Engineer: A tryptophan on a loop marks this site on a STAS domain-containing protein from Streptomyces.

The target is: MTLQLPDGFRLKTVPTEAGDLCVRVIGDLDWDTADELTKVARGHLESGTPSRALRLDFTDLATCDSTGLAALLMIHRCAVATGRRLYLDHMPDRLVRLLELTGTLAHLTGAEEGAGRGTEER

The starting minibinder is: GLREAIEELKAIFRAAKKQASPELREFLEDMERRLERLEEKLDEIEGDEEREEKARIFLEAAAIIAIRSISNPELRERAREVLERL

Backbone model:
């Protein structure tokens, strides 16, 4: 094992029914770890896989800082660009408050689906 | 490029935090500090394709956060312009 992973951080990936991918994010999502999540998420979203969605499971998320939020925003942009849905499952209260505080909750969770699709018909 | 985006986003966050709630202000100060760190390392980042991409990802996210968290419409428009150039 030659990879240097941040202490306690892991990603567990599980294909789900209908070809979705579920990624459980375990530990701290920050500058040292966000890149790993982004790589896994983009790999799935940009692949030829017939999956329709990416689900990020935050059941075991410890912390998320500004760079963690940056990763979520970029993953969302990738999902939109590839025509795929992004789901943020089991968000702890602290993550929900961060997204509310920054005005990104509706954007990331698709509550703005009619307004949040890529380029409008113009 | 990257330097112009960093400088503009720092100015946007610095202006916005003055009117922000205490909790949002703390977050915006953290964003500002990260932008300062990025600026300090810019010579190491430019010319390194992987480091430039990571920096650009953060700057795009910072612009989106500015657009969504800041109430001042002039500051939001400036953030939209940054995002368009990235």
């Amino acid at each position: 094992m030659t990879l240097q992973l941040p202490d306690g951080f892991r990603l567990k990936t599980v294909p789900t029914e209908a070809g979705d991918l579920c990624v459980r994010v375990i530990g701290d999502l920050d500058w040292d770890t966000a890149d790993e999540l982004t790589k896994v998420a983009r790999g799935h979203l940009e692949s030829g896989t017939p999956s329709r969605a990416l689900r990020l499971d935050f059941t075991d998320l410890a912390t998320c800082d500004s760079t963690g939020l940056a990763a979520l925003l970029m993953i969302h942009r990738c999902a939109v660009a590839t025509g795929r849905r992004l789901y943020l499952d089991h968000m702890p209260d602290r993550l929900v408050r961060l997204l509310e505080l920054t005005g990104t909750l509706a954007h990331l969770t698709g509550a703005e689906e009619g307004a949040g699709r890529g380029t409008e018909e113009r | 490029g990257l330097r112009e985006a960093i400088e503009e986003l720092k100015a946007i966050f610095r202006a916005a935090k003055k009117q922000a709630s205490p909790e949002l202000r703390e977050f915006l100060e953290d964003m500002e500090r990260r932008l300062e760190r990025l600026e300090e390392k810019l010579d190491e980042i430019e010319g390194d394709e992987e480091r430039e991409e990571k920096a650009r990802i953060f700057l795009e996210a910072a612009a989106i956060i500015a657009i969504r968290s800041i109430s001042n419409p002039e500051l939001r428009e400036r953030a939209r312009e940054v995002l368009e150039r990235l």

How do they meet?

Analyst: All structures and binding changes here are computed predictions, with nothing measured at the bench. The binder's second helix lies against target Ser66, Leu98 and Leu101, while its third runs from target Trp31 past Ala70 and Leu73 to His107. Each candidate is built on the best design so far, the parent.

Engineer: What do F27Q, R34Y and I64Y do together?

Analyst: The candidate is predicted to bind much more weakly. Binder Gln27 loses phenylalanine's contacts with target Ser66 and Thr102, Tyr34 trades a salt bridge to target Asp65 for a hydrogen bond, and Tyr64 reaches target His107. No single replacement can be blamed.

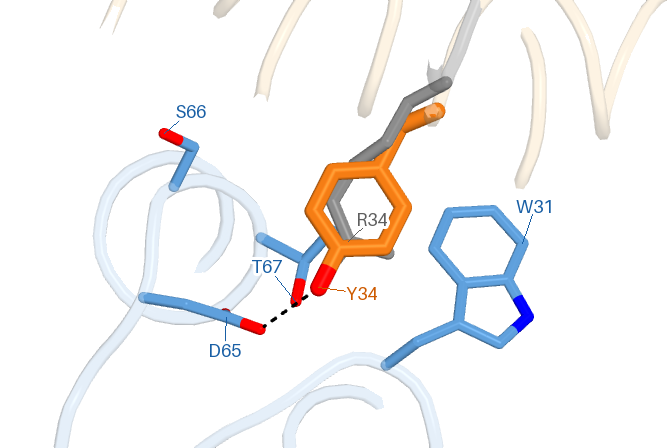
R34Y is shown with the old side chain gray, the new one orange, and target Trp31, Asp65, Ser66 and Thr67 blue. These views use one predicted model apiece and draw its polar contacts as dashes; the text counts only contacts that most of the models share.

Engineer: And R34H alone?

Analyst: Predicted binding is about the same, so the parent stays. This second-helix histidine still touches target Thr67 but loses arginine's bonds to Asp65 and Ser66, suggesting those are dispensable.

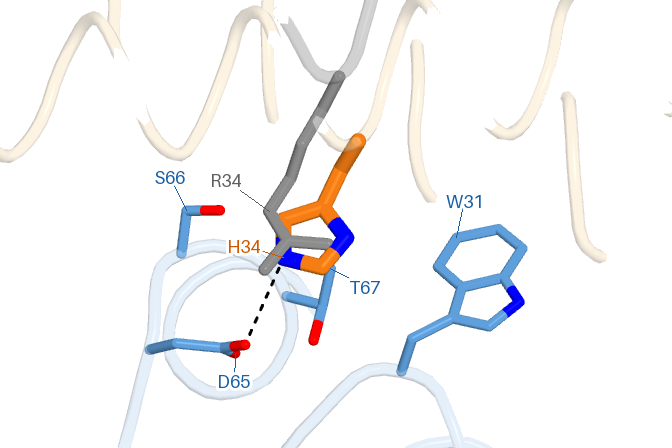
R34H appears beside target Asp65, Ser66 and Thr67.

Engineer: What about A61I, in the third helix?

Analyst: It is predicted to bind far more weakly. Alanine rests against target Ala70 and Leu73. Isoleucine adds target Met74 and Arg77, but neighboring binder residues lose contacts, so its bulk probably disturbs the fit between helices.

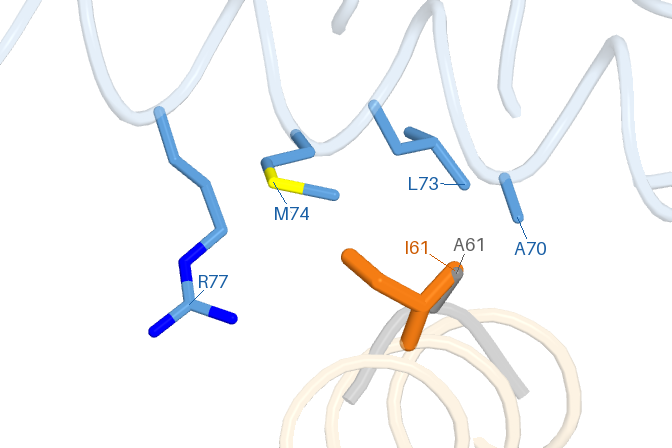
A61I faces target Ala70, Leu73, Met74 and Arg77.

Engineer: How does S69H fare?

Analyst: Much weaker binding is predicted. Serine, late in the third helix, touches target Thr102. Histidine may be too large there, but the candidate cannot be placed reliably enough to tell.

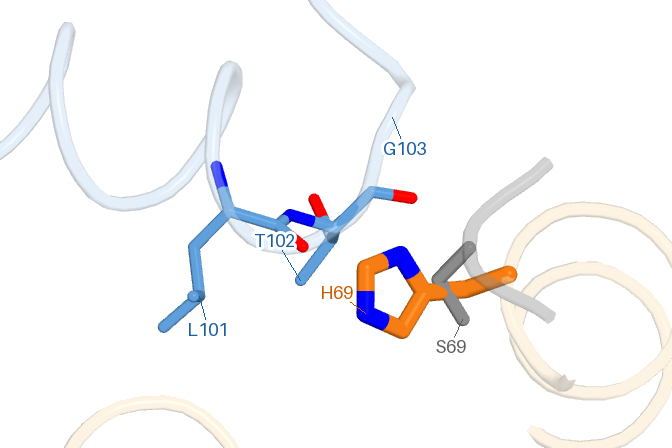
S69H is drawn with target Leu101, Thr102 and Gly103.

Engineer: What of L24Q, F58Y and R68E?

Analyst: Together they are predicted to bind far more weakly. Binder positions 24 and 58 keep their partners, whereas position 68 loses its hydrogen bond to target His107 and salt bridge to Glu112. Reversing the charge near that acid is a plausible cause, though not isolated.

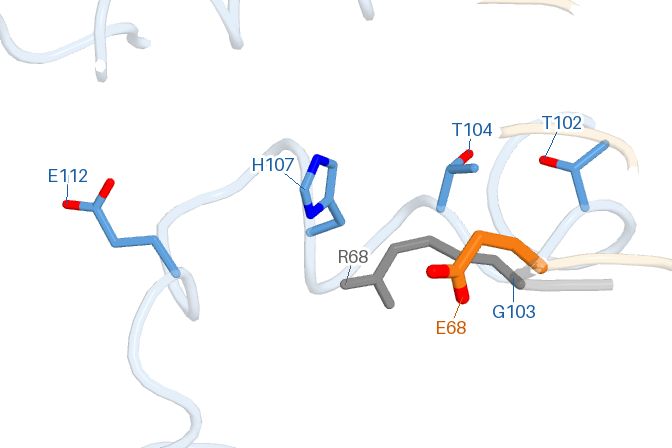
R68E is shown near target Gly103, His107 and Glu112.

Engineer: And I64F?

Analyst: This candidate is predicted to bind more tightly and becomes the parent. The third-helix ring keeps target Leu73, leaves Arg77, and reaches Thr104 and His107. A flat aromatic face apparently suits that patch better than branched isoleucine. Tyrosine reaches the same patch in the earlier candidate, where its companions may mask a benefit.

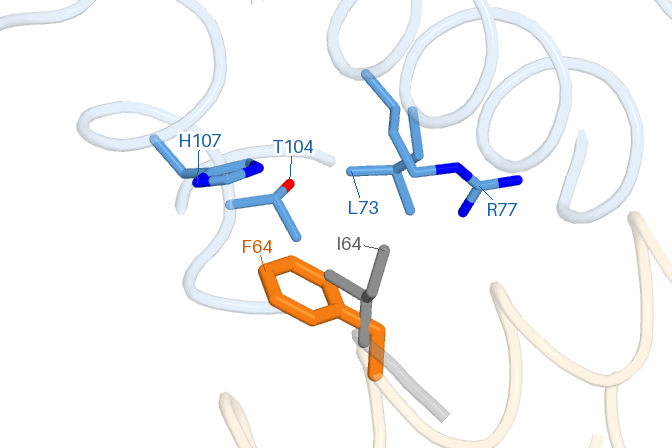
I64F sits among target Leu73, Arg77, Thr104 and His107.

Engineer: What does I65W do next door?

Analyst: The design is predicted to bind much more weakly. Isoleucine nestles among target Leu69, Leu73 and Thr102. Tryptophan hydrogen-bonds to the Thr102 backbone but loses Leu69, and binder Arg68 leaves target Gly103. The ring seems too big for this spot.

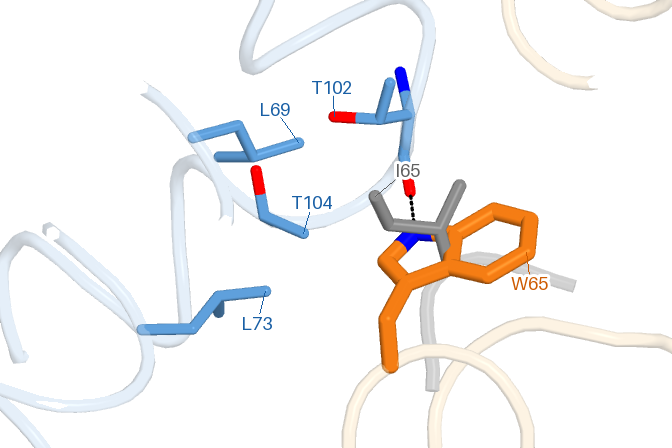
I65W appears with target Leu69, Leu73 and Thr102.

Engineer: How about E23K, L24H and D30N in the second helix?

Analyst: Predicted binding is far weaker. Binder Glu23 forms a salt bridge with target Arg97 in the parent, and lysine puts like charges together instead, which may contribute. Binder His24 still touches target Leu101, while Asn30 has no steady partner.

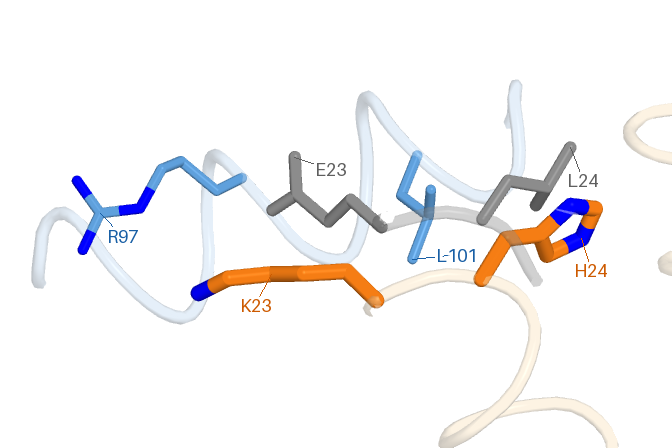
E23K and L24H face target Arg97 and Leu101.

Engineer: And E23I, F27M and R68K?

Analyst: That candidate is predicted to bind much more weakly, with no dependable placement. Isoleucine cannot keep the salt bridge to target Arg97, but what happens at the other positions is unknown.

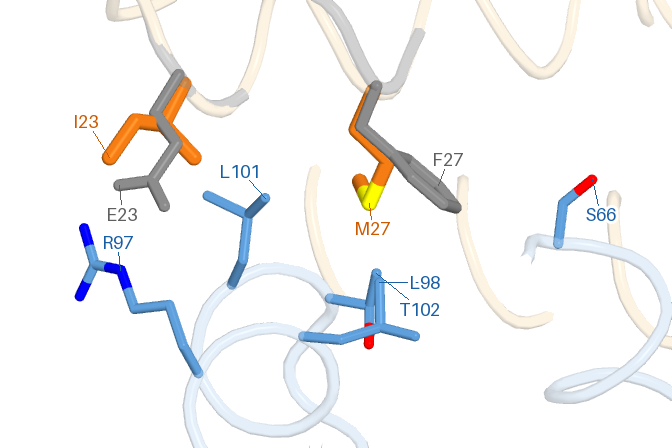
F27M and E23I are overlaid on the parent's pose near target Ser66, Arg97, Leu98 and Leu101.

Engineer: What does K54W give?

Analyst: It is predicted to bind more weakly. The third-helix lysine lies against target Trp31 and hydrogen-bonds to its backbone. Tryptophan loses both interactions and meets target Asp35 and Thr67 instead, suggesting the loop prefers a long, flexible hydrogen-bond donor.

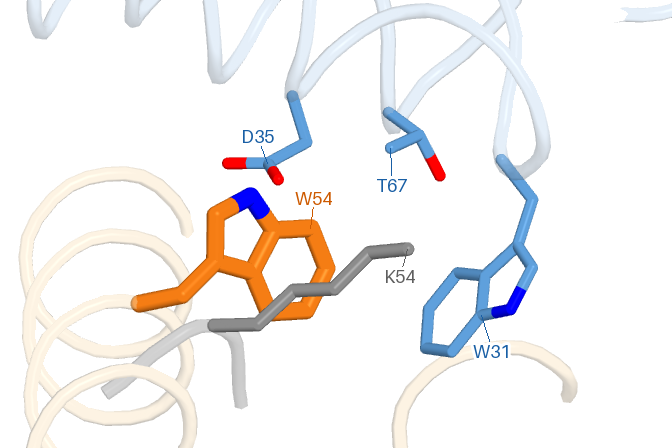
K54W is drawn beside target Trp31, Asp35 and Thr67.

Engineer: What about L24I, D30A and A61K?

Analyst: Far weaker binding is expected, and no trustworthy arrangement emerges. Lysine replacing the small alanine against target Ala70 could crowd the interface, as isoleucine seems to, but the other replacements may matter too.

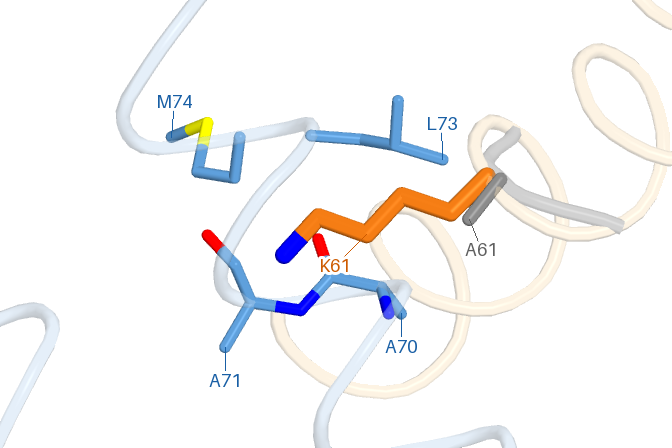
A61K is laid onto the parent's pose by target Ala70, Leu73 and Met74.

Engineer: And F27L, M31L and I57V?

Analyst: Predicted binding hardly changes, and the parent stays. Binder Leu27 trades target Ser66 and Leu98 for Leu101, binder Leu31 settles against Ser66, and binder Val57 keeps target Met74. These hydrophobic swaps appear tolerated together.

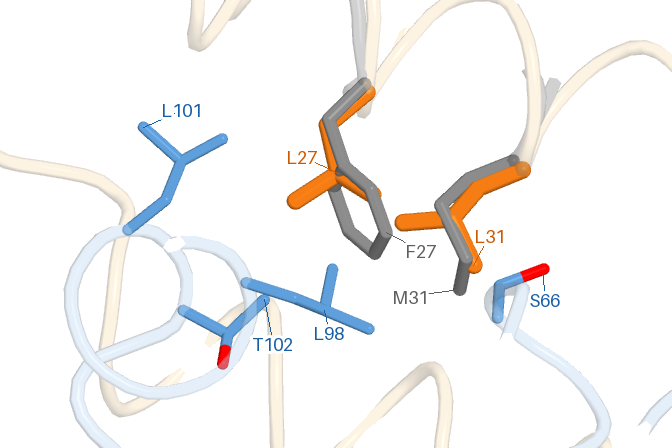
F27L and M31L appear with target Ser66, Leu98, Leu101 and Thr102.

Engineer: How do L24P, R34M and A61P fare?

Analyst: The candidate is predicted to bind far more weakly. Binder Met34 gains target Trp31 but loses the Asp65 salt bridge, and binder Lys54 stops resting on Trp31. Both prolines retain target contacts, yet proline lacks the backbone hydrogen a helix needs, so they may strain both helices.

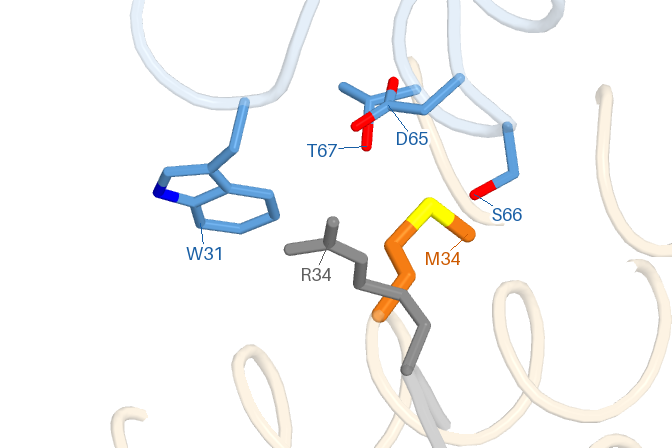
R34M is shown with target Trp31, Asp65 and Thr67.

Engineer: What comes of L24Y, K54R and A55V?

Analyst: Tighter binding is predicted, and all three carry forward. Binder Arg54 keeps lysine's interactions with target Trp31, which binder Arg34 now touches as Phe58 leaves it. Binder Tyr24 only grazes target Leu101, and Val55 has no steady partner. These contacts do not clearly explain the gain.

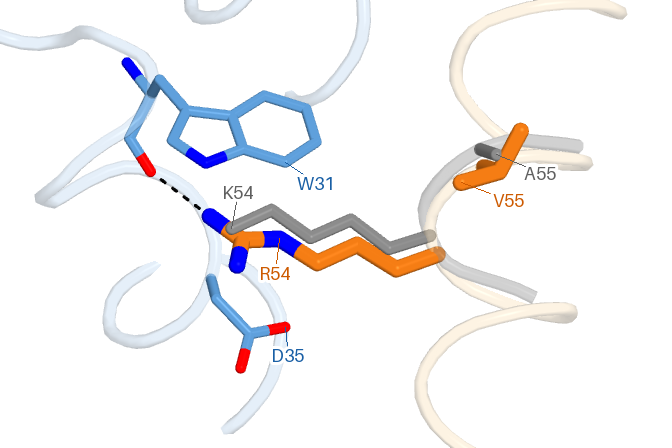
K54R and A55V are drawn with target Trp31 and Asp35.

Engineer: And E23F, F58L and L83M?

Analyst: This set is predicted to bind much more weakly. Binder Phe23 still touches target Arg97 but cannot pair with its charge. Binder Leu58 loses the ring's contacts with target Ser66 and Thr67 and merely brushes Ala70. Either loss could matter, while fourth-helix Met83 makes no lasting target contact.

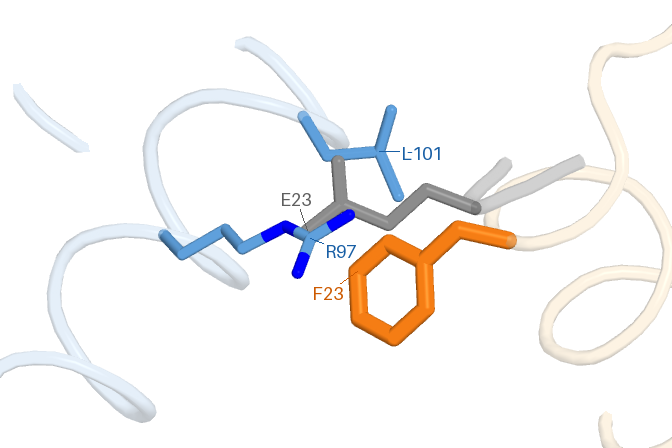
E23F faces target Arg97 and Leu101.

Engineer: What about F27V, L38F and E60L?

Analyst: The candidate is predicted to bind more tightly and becomes the parent. Binder Val27 keeps only target Leu98, Phe38 takes over leucine's contact with target Trp31, and Leu60 skims target Arg77. Ring against ring at the tryptophan may help, but no candidate isolates it.

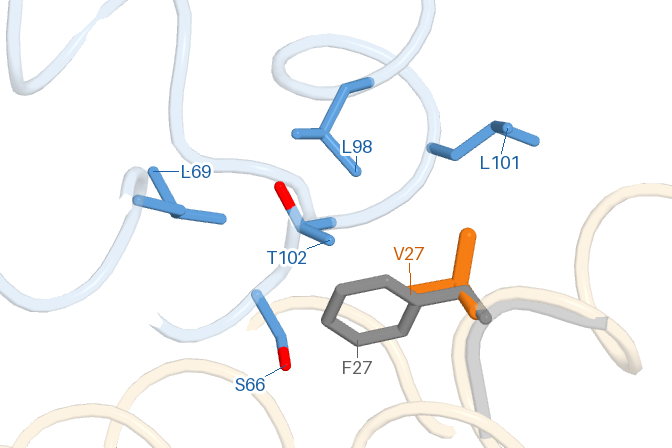
F27V appears near target Ser66, Leu98 and Thr102.

Engineer: How do E50L, R54W and F58M do?

Analyst: They are predicted to bind far more weakly, in an uncertain orientation. In the parent, these third-helix positions hold target Lys39 by a salt bridge, Trp31 by a backbone hydrogen bond, and Ser66 and Thr67 by packing. The result agrees with K54W, though all three may contribute.

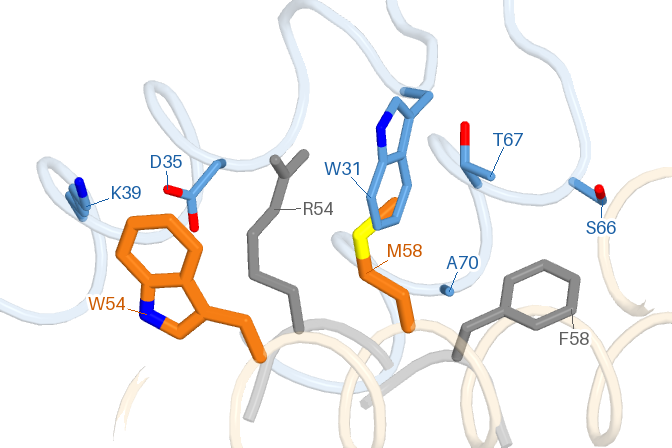
R54W and F58M are overlaid on the parent's pose near target Trp31, Asp35, Ser66 and Thr67.

Engineer: And E53A, F64Y and I65K?

Analyst: Much weaker binding is predicted, without a reliable complex. Alanine cannot keep binder Glu53's salt bridge to target Arg42, and lysine would bring a charge against target Leu69 and Leu73. Both are possible costs.

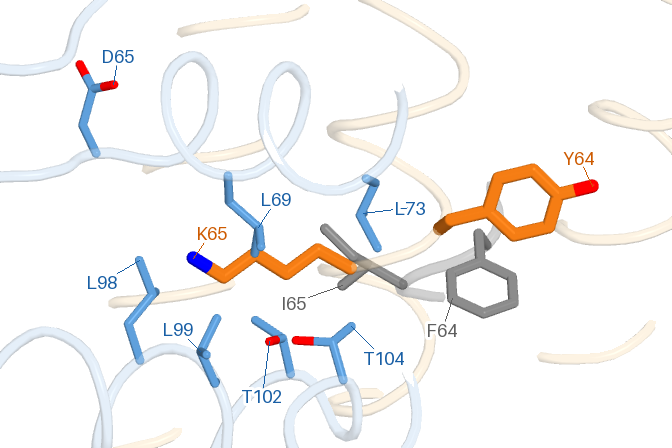
F64Y and I65K are laid onto the parent's pose by target Leu69, Leu73, Thr102 and Thr104.

Engineer: What do F38M, E50D and I65V change?

Analyst: Predicted binding stays about level, so the parent remains. Binder Met38 keeps target Trp31, while Asp50 loses both an attraction to target Lys39 and a repulsion from Asp35, which may cancel. Binder Val65 retains target Thr102 but releases both leucines.

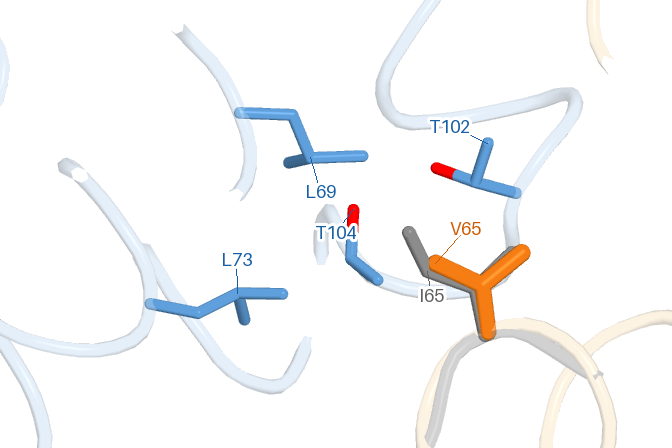
I65V is shown with target Leu69, Leu73 and Thr102.

Engineer: Which design is best overall?

Analyst: The one carrying L24Y, F27V, L38F, K54R, A55V, E60L and I64F, which is predicted to bind far more tightly than the start, with a confidently modelled interface.

Its sequence is: GLREAIEELKAIFRAAKKQASPEYREVLEDMERRLERFEEKLDEIEGDEEREERVRIFLLAAAFIAIRSISNPELRERAREVLERL

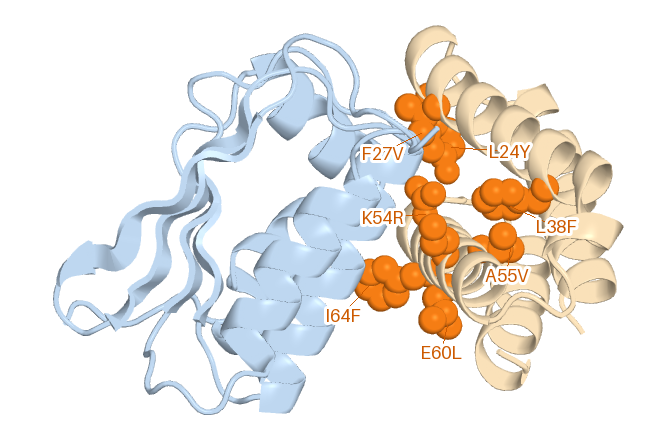
The final complex has the target pale blue, the binder pale orange, and side chains differing from the start as orange spheres.

Engineer: So what does this target want?

Analyst: The predictions favor a closely fitting third helix, with small residues at binder positions 61 and 69, a branched aliphatic one at 65, and phenylalanine at 64, the only gain traced to a single replacement. Around target Trp31, they favor arginine or lysine at binder position 54 and a hydrophobic residue at 38, with binder Phe58 nearby. Combined replacements suggest keeping binder Glu23 opposite target Arg97 and binder Arg68 opposite target Glu112, while binder positions 27 and 34 allow some variety. The predictions argue against extra bulk at 61 or 69 and tryptophan at 54 or 65, and, less directly, against buried charges, charge reversals at those salt bridges and prolines within the helices.